# Designing a minibinder against a MarR family regulator

An arginine-rich surface poses an awkward chemical problem. Each arginine offers a charged tip, a flat face and a partly greasy stem, and a binder must repay the cost of stripping water from it. This site, on a MarR family transcriptional regulator from Saccharothrix, mixes arginines with tyrosines and loop backbone. All structures and binding effects here are model predictions, so experiments might show something different.

Target sequence: MDNEPLWSPVEQVYWLFTRAPEATLLPVYRISNRLKIQQPVVVDALRELVTQGRAHAVAGHRYELWGTPERAKQWTNDEPASPRSS

Starting 92-residue binder: SLEEDENYSEEERELAISDLKSMLEHDAKYFKEKGDKEEERIAKESYSFLEKNQKKYSGSQLAKLLRVEEEINMNPGLSVEEFKKAMEKLAA

Backbone model:
Amino acid sequence: MDNEPLWSPVEQVYWLFTRAPEATLLPVYRISNRLKIQQPVVVDALRELVTQGRAHAVAGHRYELWGTPERAKQWTNDEPASPRSS
Amino acid sequence: SLEEDENYSEEERELAISDLKSMLEHDAKYFKEKGDKEEERIAKESYSFLEKNQKKYSGSQLAKLLRVEEEINMNPGLSVEEFKKAMEKLAA
């Protein structure tokens, strides 16, 4: 098990977003668990990333999903339509 | 799809369990603050059930449960009870 990089929480969160190959957005609790960083620290890092234009949130009922602005835009544009049989 | 779950490592499985526990803790706090005692109770019961039964779940089953929780978060008409039902069914 390798050591985590000694980057700031801001850079660690951004690295996580860019490392994930899936077009999946992440809630705070999953970011926290992946980085081993407490949730309030993750929230502060996300706020800073938003200020820098490097993160964006998609609203949910009980919690937000976070990712790069590009992935958040894809989520909004790809909002599911009604299922079709074909 | 769940058909590919044999590729889930033990580390990924443990992370998914941690994710679900954190999610249920968040839900319990959320519903407590909203005064929704029934949903708070269901979230707390789901947490206890997960703690007692976590070894019964494969990585793909845990991923399915995370997806159920995300669906509930995106649809305000759905209850945490749907998550609890799915969790109990998969442990059976």
């Amino acid at each position: 098990m390798d050591n985590e990089p000694l980057w700031s929480p801001v850079e660690q969160v951004y690295w996580l977003f860019t490392r994930a190959p899936e077009a999946t957005l992440l809630p705070v609790y999953r970011i926290s668990n992946r980085l081993k960083i407490q949730q309030p620290v993750v929230v502060d890092a996300l706020r800073e990333l938003v200020t820098q234009g490097r993160a964006h949130a998609v609203a949910g009922h009980r919690y937000e999903l976070w990712g790069t602005p590009e992935r958040a835009k894809q989520w909004t544009n790809d909002e599911p339509a009604s299922p079709r049989s074909s | 799809s769940l058909e590919e779950d044999e590729n889930y490592s033990e580390e990924e499985r443990e992370l998914a369990i941690s994710d679900l526990k954190s999610m249920l803790e968040h839900d319990a706090k959320y519903f407590k603050e909203k005064g929704d005692k029934e949903e708070e109770r269901i979230a707390k019961e789901s947490y206890s059930f997960l703690e007692k039964n976590q070894k019964k779940y494969s990585g793909s089953q845990l991923a399915k449960l995370l997806r159920v929780e995300e669906e509930i978060n995106m649809n305000p008409g759905l209850s945490v009870e749907e998550f609890k039902k799915a969790m109990e069914k998969l442990a059976a």

The binder's helix 2 runs past the target's helical Y29, R30, N33 and R34 toward its G60–Y63 loop, which binder helix 4 also meets. Every replacement is in the binder, and each mutant is built from and compared with the best design so far, the incumbent.

## D19Q, H26F, E69D, I72F

With D19Q, H26F, E69D and I72F, predicted affinity falls sharply. Binder D19 forms salt bridges with target R30 and R34, which neutral glutamine cannot do. That may matter, but the mutant has no reliable docked structure, and the replacements cannot be judged separately.

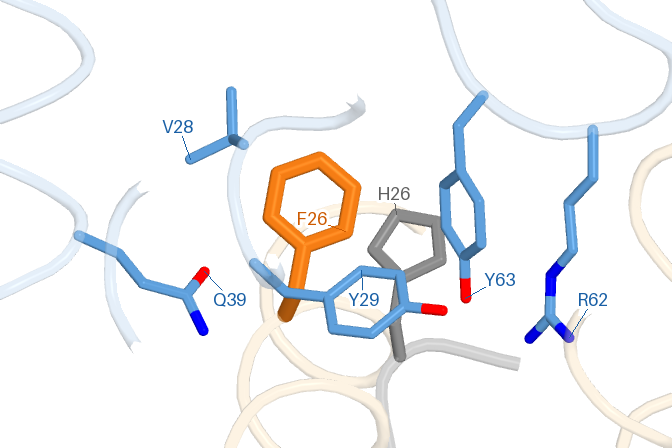
H26F near target Y29, R62 and Y63, with the old side chain gray, the new one orange and target residues blue. Only one of the repeated predictions is pictured each time, with dashes for its possible hydrogen bonds; the text goes by what most predictions agree on, which may be fewer bonds.

## A16L, S22N, H26F

The mutant carrying A16L, S22N and H26F is predicted to bind worse. In the incumbent, A16 makes no lasting contact, S22 rests against target Y29, and H26 against target R62 and Y63. The new placement is uncertain, leaving the cause open.

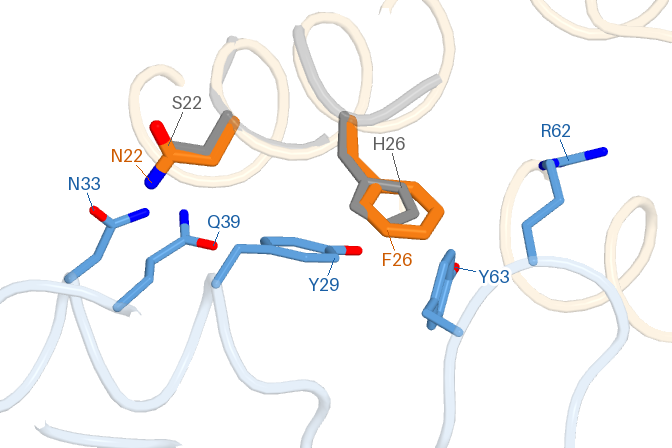
H26F and S22N, overlaid on the incumbent's pose, near target Y29, N33 and Y63.

## N73I

For N73I alone, the predicted effect is negative. Binder N73 hydrogen-bonds to the backbone of target H61, R62 and Y63. Isoleucine has no polar side-chain atoms, which plausibly explains why no dependable complex emerges.

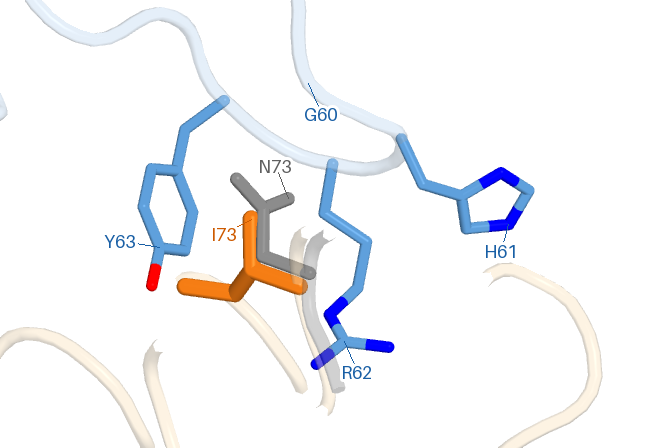
N73I, overlaid on the incumbent's pose, beside target G60–Y63.

## N73H

N73H is predicted to bind much worse, again without a trustworthy placement. Histidine can hydrogen-bond, so polarity alone seems insufficient: the target loop probably needs the size and geometry of asparagine's amide.

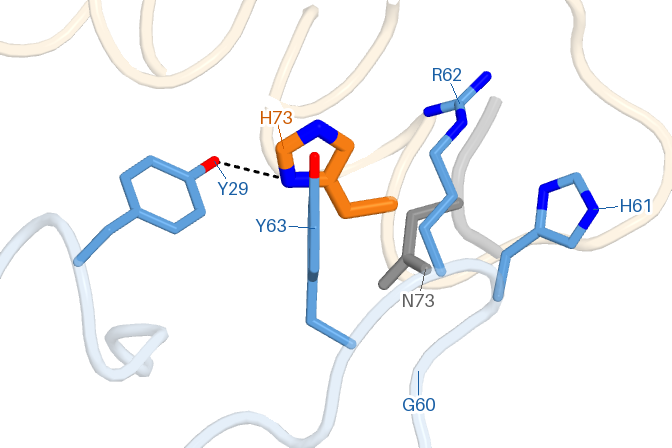
N73H beside target G60–Y63 and Y29.

## S18K, D19V, L78M, V80Q

Predicted affinity falls with S18K, D19V, L78M and V80Q. Binder S18 and D19 both hydrogen-bond to target N33, whereas L78 and V80 only graze target R62. Trading an acid for valine and adding lysine near arginines looks unfavorable, though the docking is too uncertain to tell.

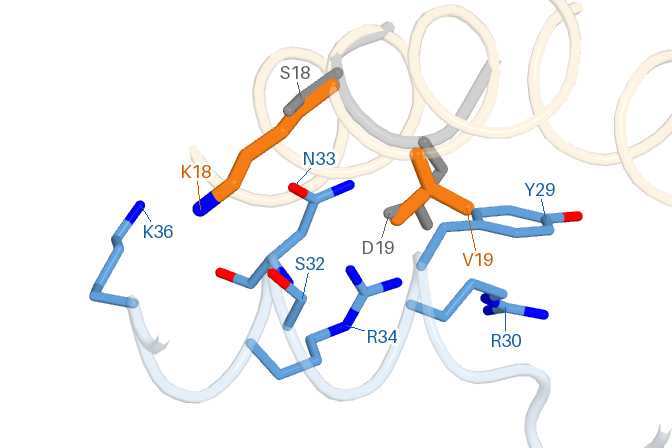
D19V and S18K, overlaid on the incumbent's pose, near target R30, N33 and R34.

## Y30V, I72F, L78E

Together, Y30V, I72F and L78E have a negative predicted effect. Binder Y30 lies against target R62, which I72 and L78 merely brush. Valine may cover the arginine less well than a ring does, but no firm structure supports that reading.

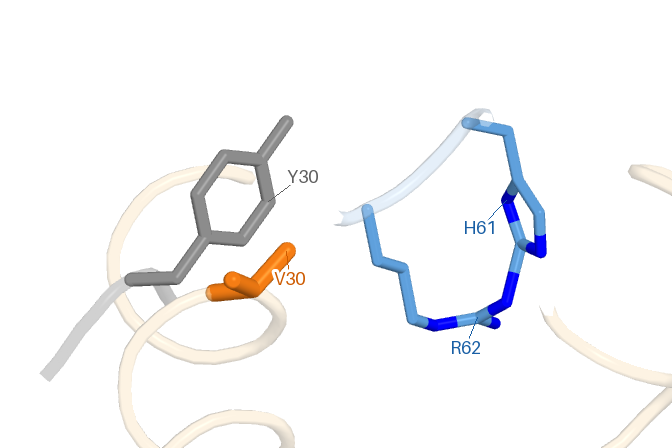
Y30V near target H61 and R62.

## S18A, D27N, F31Y, L66P

Combining S18A, D27N, F31Y and L66P makes predicted affinity fall steeply and leaves the complex unresolved. Alanine lacks the hydroxyl that S18 offers target N33, while D27 and F31 both contact target R62. Proline could also distort binder helix 4, so there are several suspects.

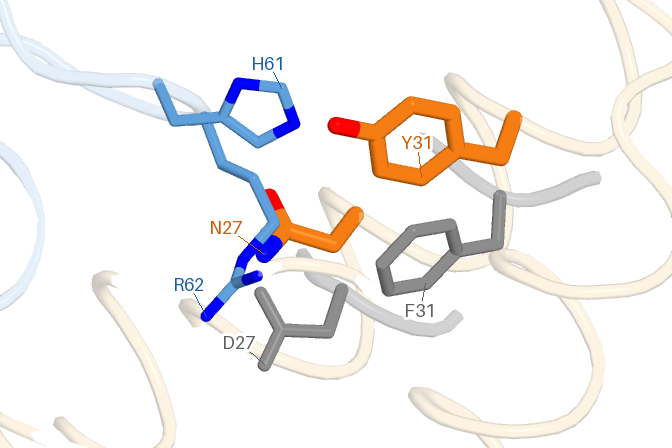
D27N and F31Y, overlaid on the incumbent's pose, near target H61 and R62.

## L15Y, S18R, E69K, I72L

With L15Y, S18R, E69K and I72L, the binder is predicted to bind far worse. Binder L15 leans on target R34, and E69 pairs with target R62. Reversing that charge and adding an arginine could repel this basic surface, although no convincing arrangement is found.

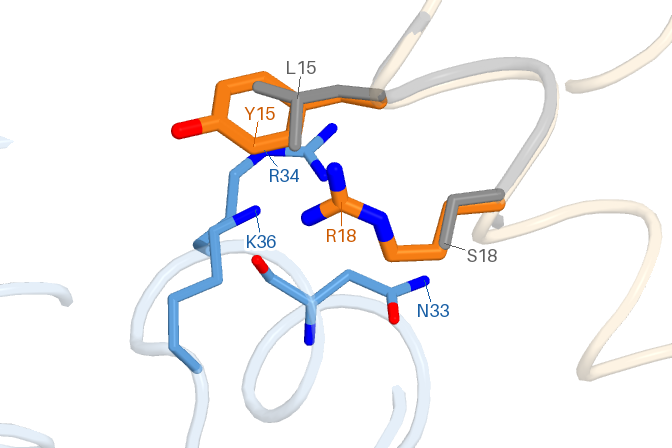
L15Y and S18R, overlaid on the incumbent's pose, near target N33, R34 and K36.

## L78G

L78G has a negative predicted effect and yields no secure placement. L78 hardly reaches target R62, so contacts do not explain the result. Glycine may loosen the binder's own loop.

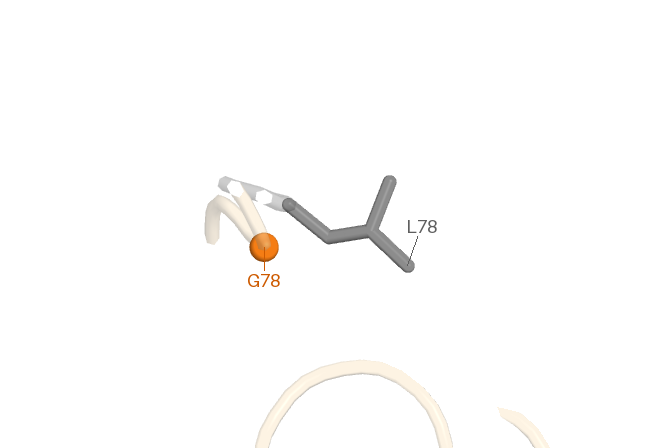
L78G, overlaid on the incumbent's pose, with no target residue close enough to draw.

## H26D, I72V, P76S

Predicted affinity falls for H26D, I72V and P76S. Binder H26 sits against target R62 and Y63, and P76 against target H61. All three side chains lose carbon, perhaps thinning the packing, but the mutant's position is unclear.

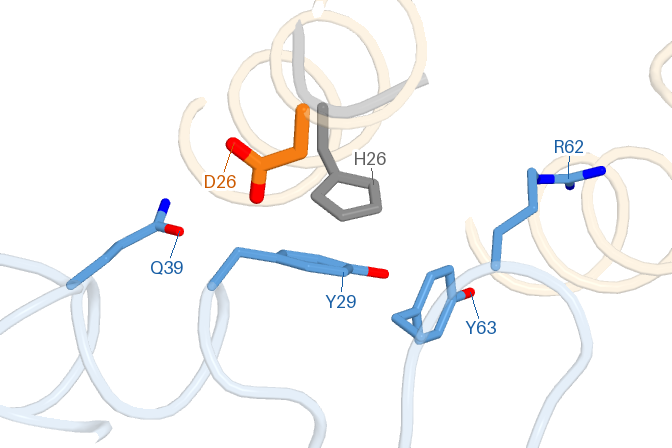
H26D, overlaid on the incumbent's pose, near target Y29, R62 and Y63.

## L15F, D19L, D27E, E70K

The predicted effect of L15F, D19L, D27E and E70K is strongly negative. Binder D19 and E70 both form salt bridges with target R30, and this mutant removes the first charge and reverses the second. Electrostatics is a reasonable guess in the absence of a credible complex.

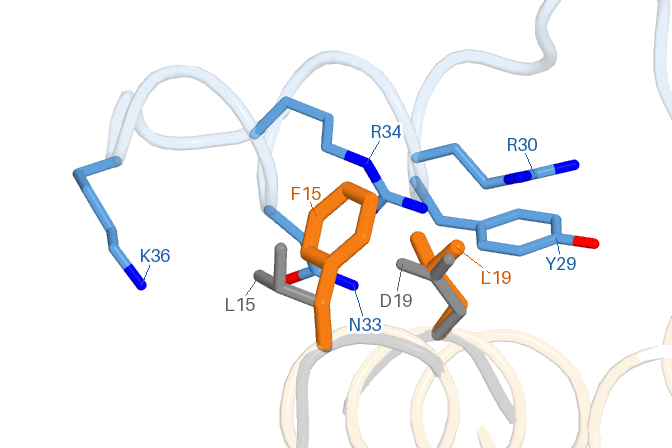
L15F and D19L, overlaid on the incumbent's pose, near target R30, N33 and R34.

## E69D

With E69D alone, predicted affinity rises, and this mutant becomes the incumbent. Aspartate keeps the salt bridge to target R62 and adds a backbone hydrogen bond with it, plus a hydrogen bond to target Y63. Binder N73 stops packing against R62.

The shorter acid apparently fits the loop more closely. It was also in the first mutant, a reminder that a group's result can conceal a useful replacement.

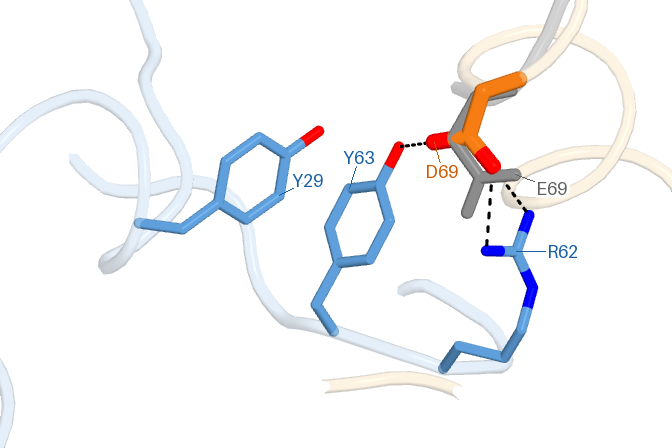
E69D near target Y29, R62 and Y63.

## A16L, S22A, H26Y

Adding A16L, S22A and H26Y gives a binder predicted to bind better, and all three are carried forward. H26 touched only target Y63 in the incumbent, whereas Y26 contacts both Y29 and Y63 and hydrogen-bonds to the target's R62 backbone. Binder D69 gains a backbone hydrogen bond with Y63, while D27 loses its packing against R62.

A22 gives up serine's Y29 contact and N33 hydrogen bond, simply resting against target N33, and L16 skims target R30 and R34. Tyrosine's ring and hydroxyl offer an attractive explanation, but no mutant isolates it.

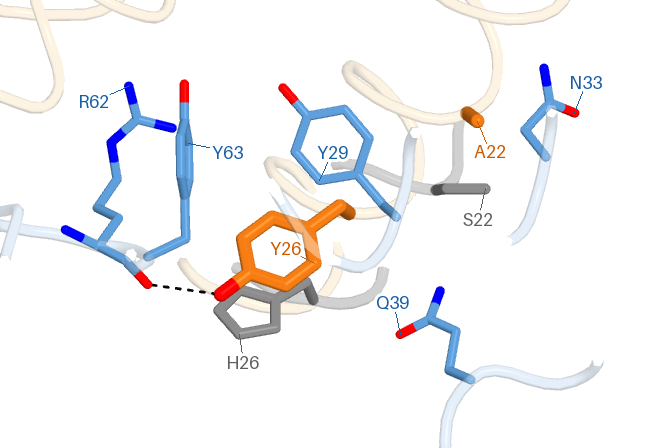
H26Y and S22A near target Y29, N33, R62 and Y63.

## M23V

M23V sends predicted affinity sharply down. Valine still touches target Y29, and binder L66 even gains contact with target R30, so the contacts alone do not account for this. Flexible methionine may fit the ring better, and β-branched valine is less comfortable in a helix.

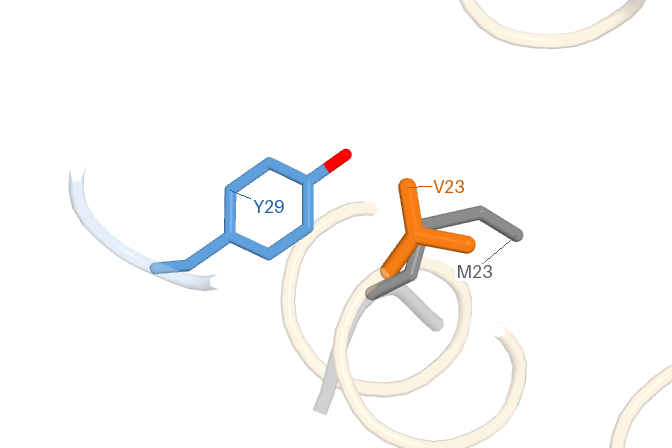
M23V beside target Y29.

## D19I, N73Q, V80T

The D19I, N73Q and V80T mutant is predicted to bind much worse and cannot be placed reliably. Isoleucine cannot reproduce D19's salt bridges to target R30 and R34. Glutamine keeps N73's amide but may overshoot the target loop's backbone. V80 is peripheral.

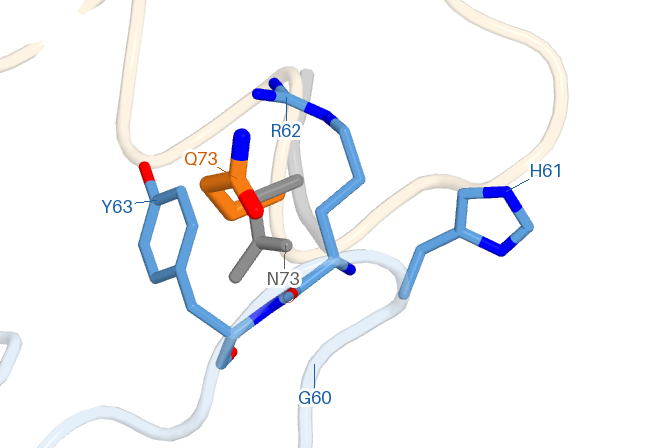
N73Q, overlaid on the incumbent's pose, beside target G60–Y63.

## D27L, A43V, K44R, E71K

For D27L, A43V, K44R and E71K the predicted effect is positive, making this the new incumbent. Binder position 27 exchanges a salt bridge with target R62 for nonpolar packing. Leucine may suit that arginine because binder D69 already answers its charge.

The other three positions have no persistent target contact before or after. They could still act through the fold, so leucine cannot take sole credit.

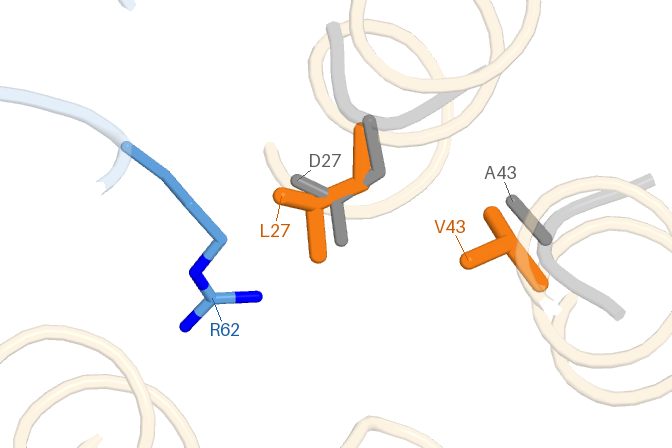
D27L and A43V, with target R62.

## A22L, M23V, Y26M

Predicted affinity falls a long way with A22L, M23V and Y26M. M26 keeps target Y29 but loses Y63 and the hydrogen bond to R62's backbone. V23 shifts from target Y29 to R30, and L22 touches Y29 as well as N33.

Binder S18 and D19 lose their hydrogen bonds to target N33, while helix 4 gains contacts, suggesting a shifted interface. Since M23V was already costly alone, the other replacements remain hard to judge.

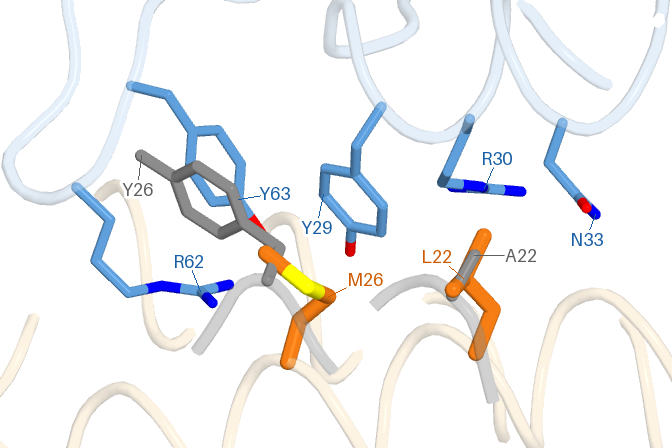
Y26M and A22L near target Y29, N33, R62 and Y63.

## L15F, L16D, E70R, K71I

With L15F, L16D, E70R and K71I, the predicted effect is heavily negative, and no clear binding mode results. In the incumbent, L15, L16 and E70 touch the target only lightly and K71 has no stable contact. R70 might repel nearby target R30, but the old contacts explain little.

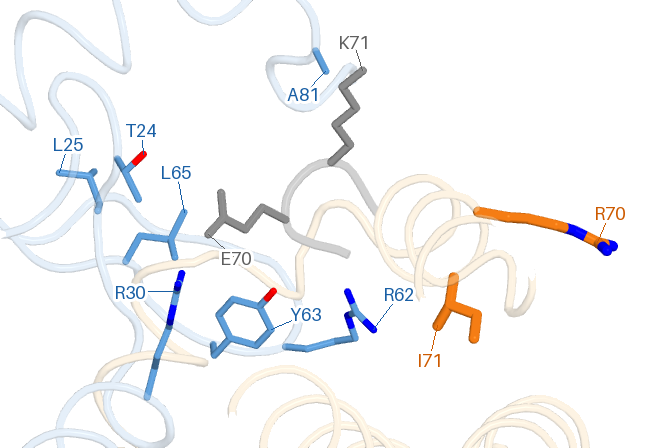
E70R and K71I, overlaid on the incumbent's pose, near target L25, R30 and Y63.

## What this target wants

The best design overall carries A16L, S22A, H26Y, D27L, A43V, K44R, E69D and E71K. It is predicted to bind far better than the start, with a confidently modelled interface.

Final sequence: SLEEDENYSEEERELLISDLKAMLEYLAKYFKEKGDKEEERIVRESYSFLEKNQKKYSGSQLAKLLRVDEKINMNPGLSVEEFKKAMEKLAA

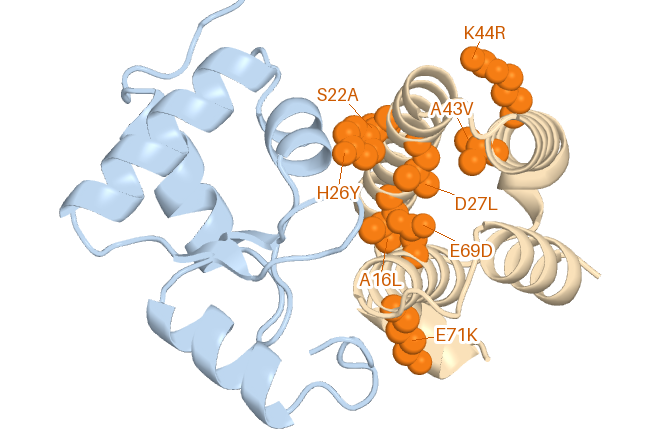
The final complex, with the target pale blue, the binder pale orange and side chains that differ from the start as orange spheres.

At the target loop, the predictions favor precisely sized polar groups: binder D69 to engage R62 and Y63, and N73 to hydrogen-bond to the backbone. Single replacements support both. Around target R62, the favored design combines that acid with aromatic Y30 and F31 and aliphatic L27 and I72. Binder M74 and P76 add packing against target G60, W75 and H61.

Along the target helix, the predictions favor methionine at binder position 23 against Y29. On evidence from grouped replacements only, they also favor Y26 spanning target Y29 and Y63, small A22 and hydrogen-bonding S18 beside target N33, and acidic D19 between target R30 and R34.

They argue against valine at binder position 23, isoleucine or histidine at 73, and glycine at 78. More tentatively, they discourage removing the acid at 19 or placing positive charges at 18, 69 or 70, near the target's arginines.